Q: How does an antibody grip a helical surface where oily methionines lie among acidic side chains that are costly to take out of water? That is the problem on this viral A-type inclusion protein from Emticicia, shown here as what may be a single domain.

Target: MKALLYILLAVITFSCANKYAEEAAKLKTETFKLHDEIMPVSMELETYRNKVMKKAETMDSTAKNQALEISKQLDQAYTDMEAWMPKLGDAADMKDGQEKVTALTELKAEGNKLKQKTIDARKKAEDFLK

Starting antibody Fv: VH: QVQLQESGPGLVKPSETLSLTCTVSGFSVEYRYFHWVRQAPGKGLEWLGVIVHGGSTFYNTPFTSRLTISVDTSKNQFSLKLSSVTAADTAVYYCARLYDSYLDHWGQGTLVTVSS VL: EIVLTQSPDFQSVTPKEKVTITCRASQSVIKRLHWYQQKPDQSPKLLIKHATELESGIPSRFSGSGSGTDFTLTINSLEAEDAATYYCQQLTLFLMTFGQGTKLEIK

Backbone model:
Amino acid sequence: MKALLYILLAVITFSCANKYAEEAAKLKTETFKLHDEIMPVSMELETYRNKVMKKAETMDSTAKNQALEISKQLDQAYTDMEAWMPKLGDAADMKDGQEKVTALTELKAEGNKLKQKTIDARKKAEDFLK
Amino acid sequence: QVQLQESGPGLVKPSETLSLTCTVSGFSVEYRYFHWVRQAPGKGLEWLGVIVHGGSTFYNTPFTSRLTISVDTSKNQFSLKLSSVTAADTAVYYCARLYDSYLDHWGQGTLVTVSS
Amino acid sequence: EIVLTQSPDFQSVTPKEKVTITCRASQSVIKRLHWYQQKPDQSPKLLIKHATELESGIPSRFSGSGSGTDFTLTINSLEAEDAATYYCQQLTLFLMTFGQGTKLEIK
């Protein structure tokens, strides 16, 4: 009777471990795809900051303050990308289980917000440069 | 425990291709960014390039025509190839792991001598 | 390209003294400036990250300061084992540069 109970518990444990491993693999694929979507935009942000600050050199104080605010948003989006990237690596290297799935789920949610923040900062810079 | 170890031939003839491998343990190469840095005898550190997730590479400008960095996820390794070498390429070569904007782990380094 | 210029290139120092090394960036790197120690025949070792944050396992006699373009590494009470070459480093848009290095020797 105890041997059958141990076999049944082992089968149940194995099934749960496979479910978490499958979900983590899906989340890794989705989150690293998100990384690859953000990266090209993130690489442009320094150039946009330099153009915004250059244009503002000849403008009034209101426009100069607007340019400083845009530059701050561009810098923050780049810095947030820089902080987010290593966390993906850390989560991907976690042992399979519920904690790994939770971490990747949160990082995917962070990545979606970062994508929007990065695109929004670029748009503000583009609008200023028009 | 993260560990990086460079390997490859210590002697390379001029005009040939220098080829090195960095073997990584403790973490997957697929989910990290890895750099190559070299140091000529008696000189400072010179950045060569980086490989990022997805296989994209960024090379220091002087090396763009000669340098190839690649990854082999099945062996948990990444590699450097530097073509058309001269004596100026004699150096200790390091592989290193990026964490946000700094290199938190370095290999022990391997000396490569370019000589006839 | 962001050029990092260290000063001095070389310094002969006495144990227990305070030592300062500077690093100047050609453009602002905000606080994304990091310091490494390299002893003879060894790989570089991270000391300080983000200008001021001491890396785990590094003695508290090491400290860093600065932001923007001007940065300082300080060793408050030099020990003989601190004889090494020190490098500053930055990374912007995947383009990394190092300072030329500062060699410290014991008198």

A: We can compare each swap with the incumbent, the best design so far. All structures and outcomes here are computed, not measured. H: and L: mark the antibody's heavy and light chains, each numbered sequentially, and unprefixed residues belong to the target.

Q: The first step is H:R32H, in CDR-H1. The arginine forms salt bridges with Asp90 and Asp93 and a hydrogen bond to the Gly89 backbone. What happens?

A: Computed binding goes up, and this becomes the incumbent. Histidine rests against Gly89 and Asp90 and hydrogen-bonds to Asp93. H:Ser28 also bonds to Asp93, while H:Arg97 takes up a salt bridge with Asp90. A compact ring may let its neighbours share these acids.

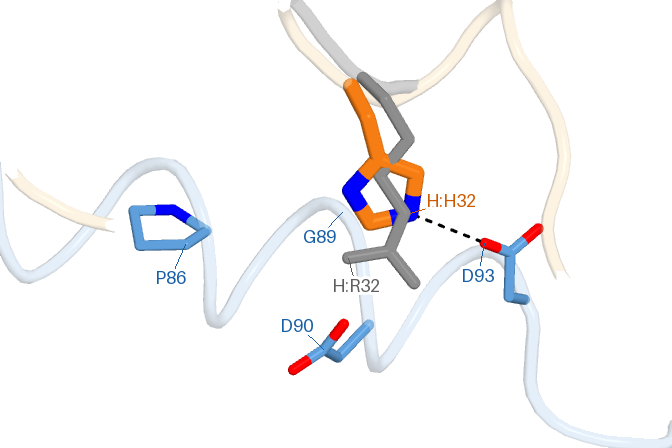
H:R32H beside Pro86, Gly89, Asp90 and Asp93, with the old side chain gray, the new one orange and target residues blue. Each close-up shows one of several predicted models, with close polar atoms joined by dashes; some don't hold up in repeat predictions, and the text doesn't count them.

Q: Next door, H:Tyr31 hydrogen-bonds to Lys28 and lies against it, Phe32, Gly89 and Ala92. How does H:Y31Q fare?

A: It is far inferior by the score. The glutamine cannot be placed reliably, so its contacts are unknown. Presumably a slender amide cannot replace a broad ring spanning this patch.

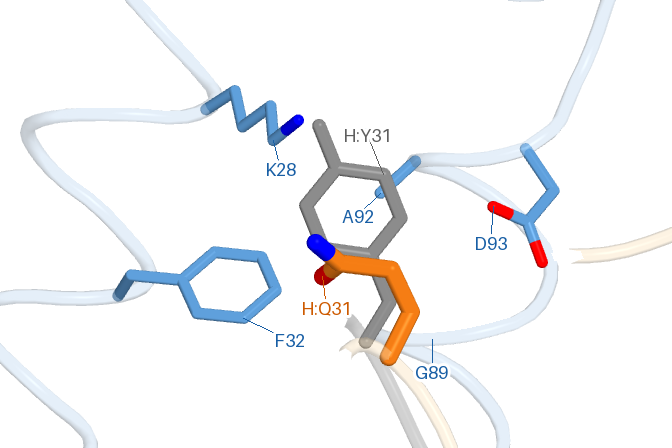
H:Y31Q with Lys28, Phe32, Gly89, Ala92 and Asp93.

Q: In CDR-H3, H:Tyr99 covers Pro86 and hydrogen-bonds to Asp90. What about H:Y99V?

A: It is predicted to destabilize the complex greatly. Valine only grazes Pro86, and the bond from H:Ser28 to Asp93 disappears too. It is probably too short to cover the proline, and it has nothing polar to offer Asp90.

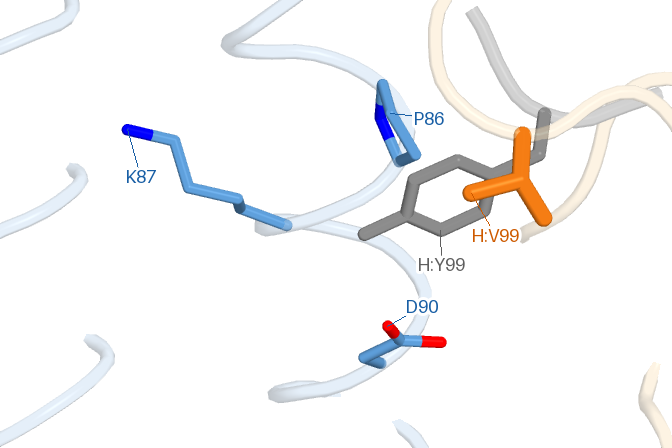
H:Y99V near Pro86, Lys87 and Asp90.

Q: H:H32Y replaces the histidine that meets Gly89, Asp90 and Asp93. What does tyrosine do there?

A: Computed binding hardly moves, so histidine stays. Tyrosine hydrogen-bonds to both aspartates and to the backbone of Gly89 and Asp90, but H:Arg97 loses its salt bridge. The gains and the loss may cancel.

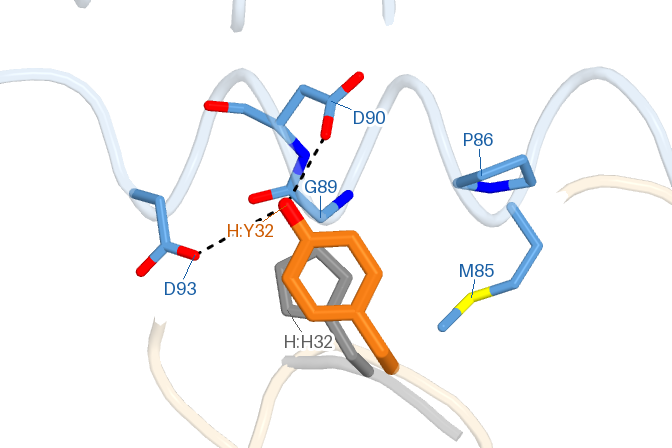
H:H32Y with Met85, Pro86, Gly89, Asp90 and Asp93.

Q: And H:Y33Q? That CDR-H1 tyrosine hydrogen-bonds to His35 and sits against Met39 and Met85.

A: The variant underperforms in silico. Glutamine keeps just a faint contact with Met85. Methionine pairs well with aromatic rings, so the lost ring likely matters, along with the bond to His35.

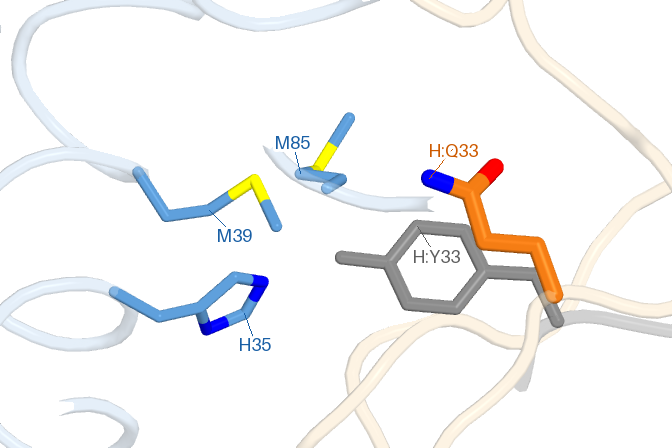
H:Y33Q facing His35, Met39 and Met85.

Q: H:Ser101, in CDR-H3, only brushes Glu82. What comes of H:S101D?

A: Computed binding goes down sharply. Aspartate puts a negative charge close to Glu82, and light-chain contacts with Asp75 and Met43 are lost. Repulsion is the likely cause, suggesting that even a marginal contact can restrict which side chains fit.

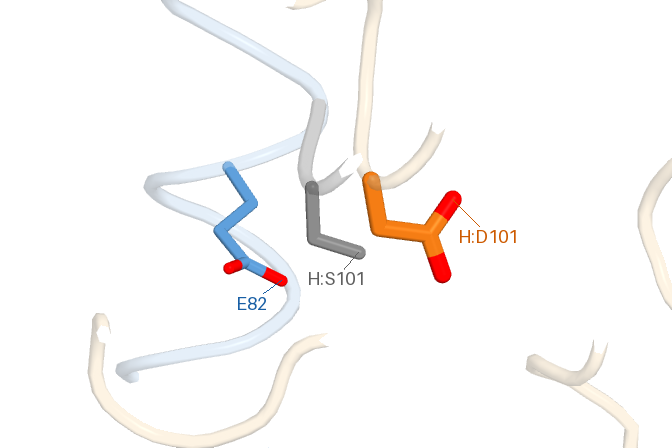
H:S101D next to Glu82.

Q: In the same loop, H:Arg97 has its salt bridge to Asp90. How does H:R97Y compare?

A: This swap is predicted to be very harmful. Tyrosine scarcely reaches Pro86 and Asp90, and H:Tyr99 loses its hydrogen bond to Asp90. Depriving that acid of both partners probably outweighs the contacts gained elsewhere.

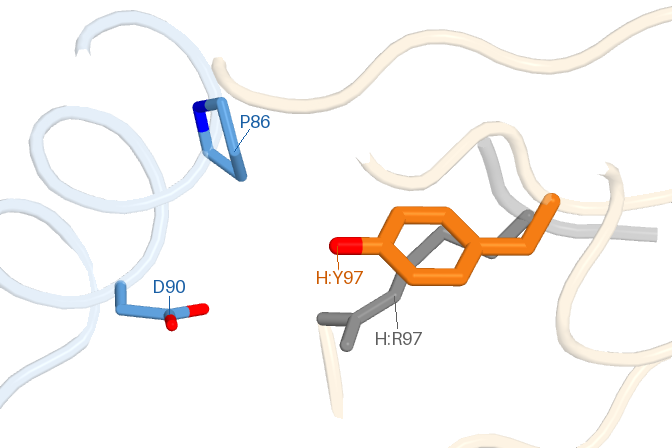
H:R97Y with Pro86 and Asp90.

Q: The next step is L:L91A, in CDR-L3, where leucine makes a glancing contact with Glu82. What is the result?

A: It outperforms the incumbent in silico and is carried forward with H:R32H. Alanine has equally little contact with Glu82, but L:Gln27 and L:Thr92 now meet Glu46, and L:Arg32 leans on Thr79. H:Tyr99 loses its bond to Asp90. The alanine's own contacts do not explain the gain; perhaps less bulk lets the light-chain loops settle differently.

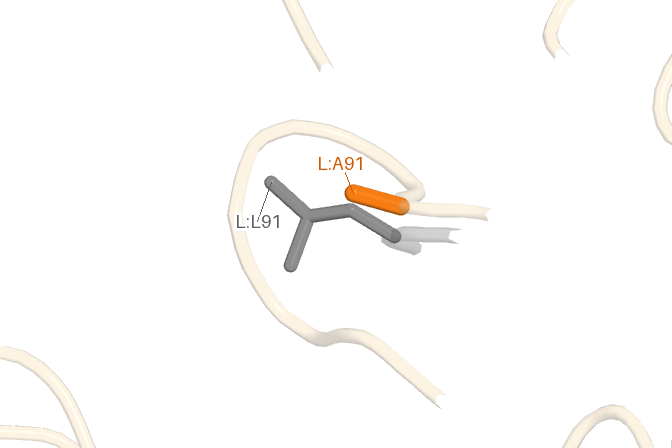
L:L91A, with no target residue near enough to draw.

Q: That leaves H:Tyr99 touching just Pro86. What does H:Y99R do?

A: It is predicted to stabilize the complex, and it joins the incumbent. Arginine keeps the Pro86 contact and takes over the Asp90 salt bridge from H:Arg97. Elsewhere, H:His53 gains a hydrogen bond to Asp36. Arginine seems to supply what valine lacks: length to lie along the proline and a tip that suits the acid.

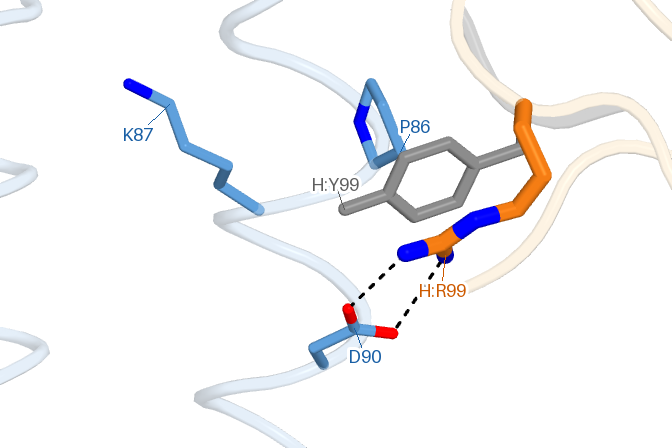
H:Y99R beside Pro86, Lys87 and Asp90.

Q: H:Phe34, in CDR-H1, has no lasting contact with the target. Does H:F34L matter?

A: It is predicted to be harmless but brings no gain, so phenylalanine remains. Leucine does not engage the target either, which may explain the tie, although the H:His53 bond to Asp36 and a contact between L:Leu93 and Glu82 drop out.

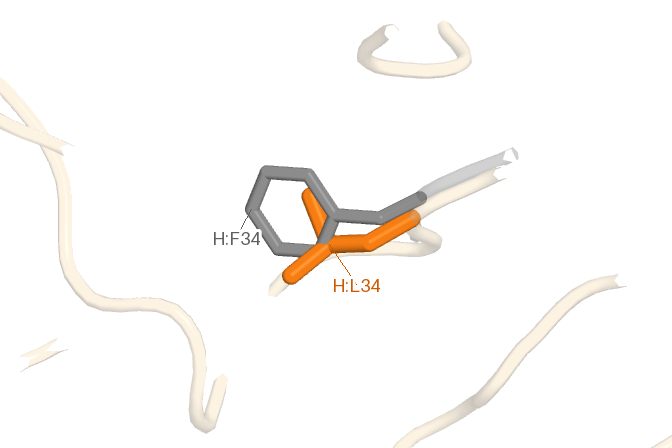
H:F34L, with no target residue within drawing range.

Q: In CDR-L3, L:Leu93 nestles among Met39, Ser42, Met43, Met81 and Glu82, and its backbone bonds to Glu82. What about L:L93N?

A: The two are about level by the score, and leucine is kept. Asparagine lies against Met43 and hydrogen-bonds to that residue's backbone, while its own backbone bonds to Tyr78. These polar contacts may offset the lost hydrophobic coverage.

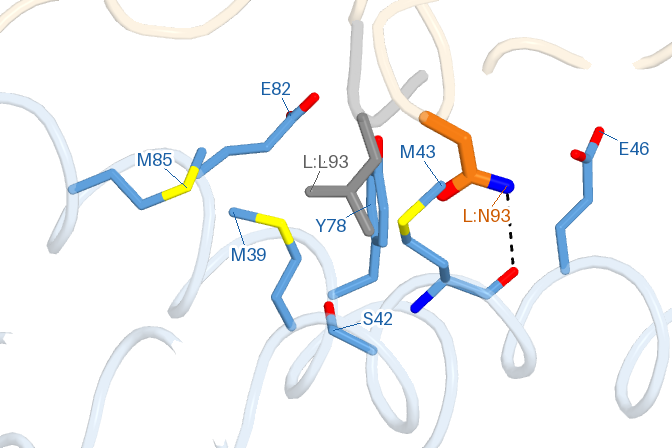
L:L93N among Met39, Ser42, Met43, Glu46, Tyr78, Glu82 and Met85.

Q: H:R99E changes the arginine that rests on Pro86 and pairs with Asp90. How does it turn out?

A: Computed binding goes down. Glutamate still covers Pro86, but the salt bridge is gone. Taken with the other swaps here, this suggests that both reach and charge count.

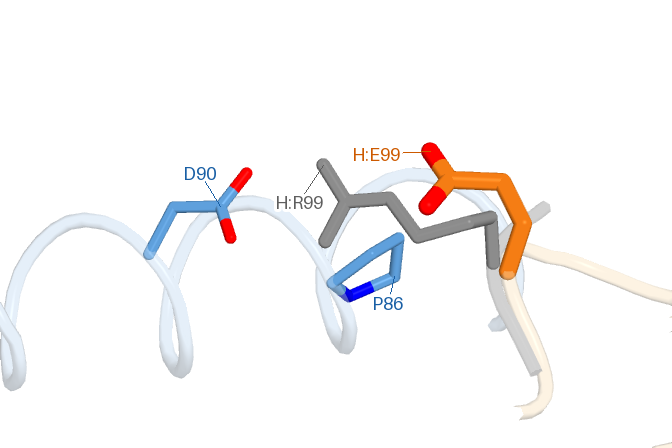
H:R99E near Pro86 and Asp90.

Q: H:Arg97 now only skims Asp90. What follows from H:R97K?

A: The lysine variant is inferior by the score. It makes no steady target contact at this position, and CDR-H1 loses some packing against Gly89 and Asp90. Since tyrosine also underperforms, arginine's flat, charged end may help organize the nearby loops, though the contacts do not settle this.

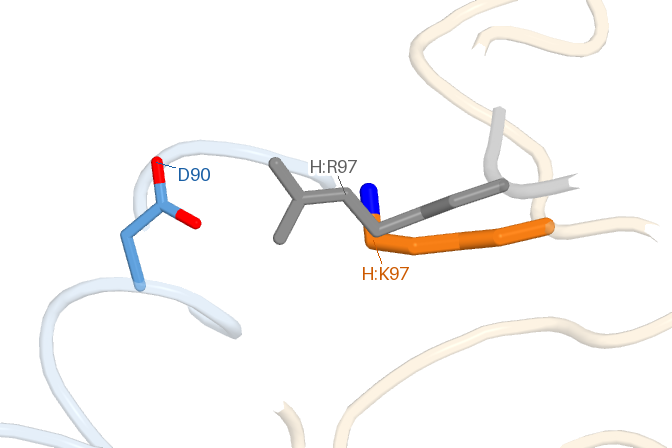
H:R97K with Asp90.

Q: In CDR-H2, H:His53 touches Phe32 and hydrogen-bonds to Asp36. What is the effect of H:H53V?

A: Computed binding is essentially unchanged, and the incumbent stands. Valine sits against Phe32 and His35, so added packing may make up for the missing hydrogen bond.

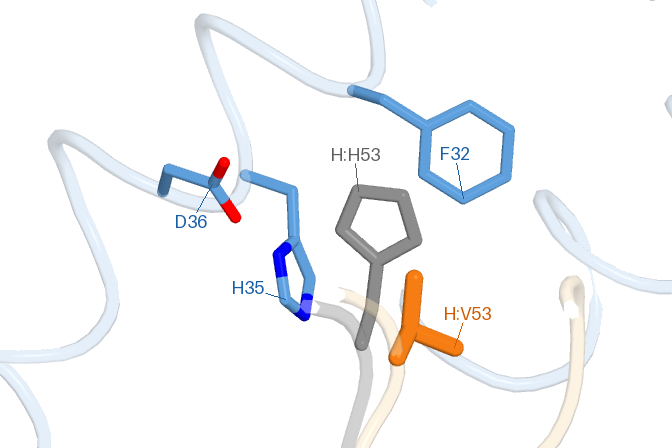
H:H53V beside Phe32, His35 and Asp36.

Q: H:Ser28, in CDR-H1, bonds to Asp93 through both its backbone and its hydroxyl. And H:S28K?

A: It is predicted to be neutral, so serine stays. Lysine keeps the backbone bond and forms no salt bridge. The side chain here appears to contribute little.

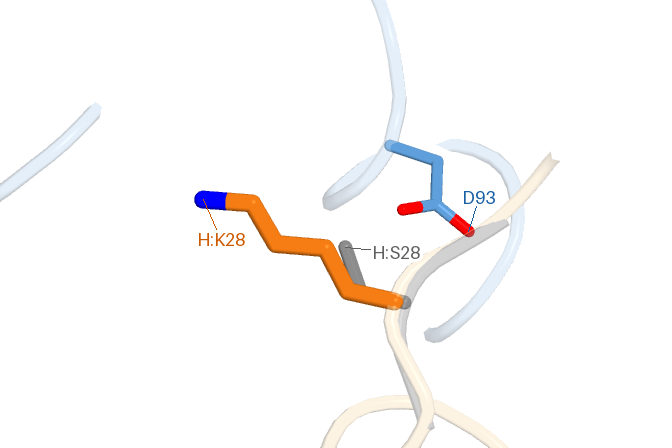
H:S28K next to Asp93.

Q: Which design comes out best overall?

A: The one carrying H:R32H, L:L91A and H:Y99R. It is far superior to the start by the score, and its interface is predicted with confidence.

Its sequence: VH: QVQLQESGPGLVKPSETLSLTCTVSGFSVEYHYFHWVRQAPGKGLEWLGVIVHGGSTFYNTPFTSRLTISVDTSKNQFSLKLSSVTAADTAVYYCARLRDSYLDHWGQGTLVTVSS VL: EIVLTQSPDFQSVTPKEKVTITCRASQSVIKRLHWYQQKPDQSPKLLIKHATELESGIPSRFSGSGSGTDFTLTINSLEAEDAATYYCQQATLFLMTFGQGTKLEIK

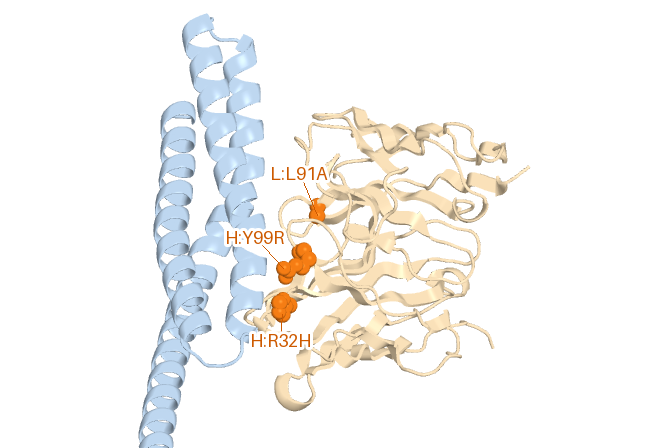
The whole final complex, with the target pale blue, the binder pale orange and side chains that differ from the start as orange spheres.

Q: So what does this target want from a binder?

A: The predictions favor aromatic rings at H:Tyr31, over Lys28 and Phe32, and at H:Tyr33, against His35, Met39 and Met85. Around Asp90 and Asp93, placement seems to matter more than total positive charge. They favor long, positive side chains at H:Arg99 and H:Arg97, but a ring at H:His32, where tyrosine does about as well. In the light chain they prefer small L:Ala91 to leucine.

H:Phe58 and L:Phe94 also cover methionines, and L:Arg32 pairs with Glu82, though no swap tests them. H:Ser28, H:Phe34, H:His53 and L:Leu93 each tolerate the one alternative tried.

The predictions argue against trading the CDR-H1 tyrosines for glutamine, replacing H:Arg97 even with lysine, putting a short side chain over Pro86, or pointing an acid at Glu82 or Asp90 in place of H:Ser101 or H:Arg99.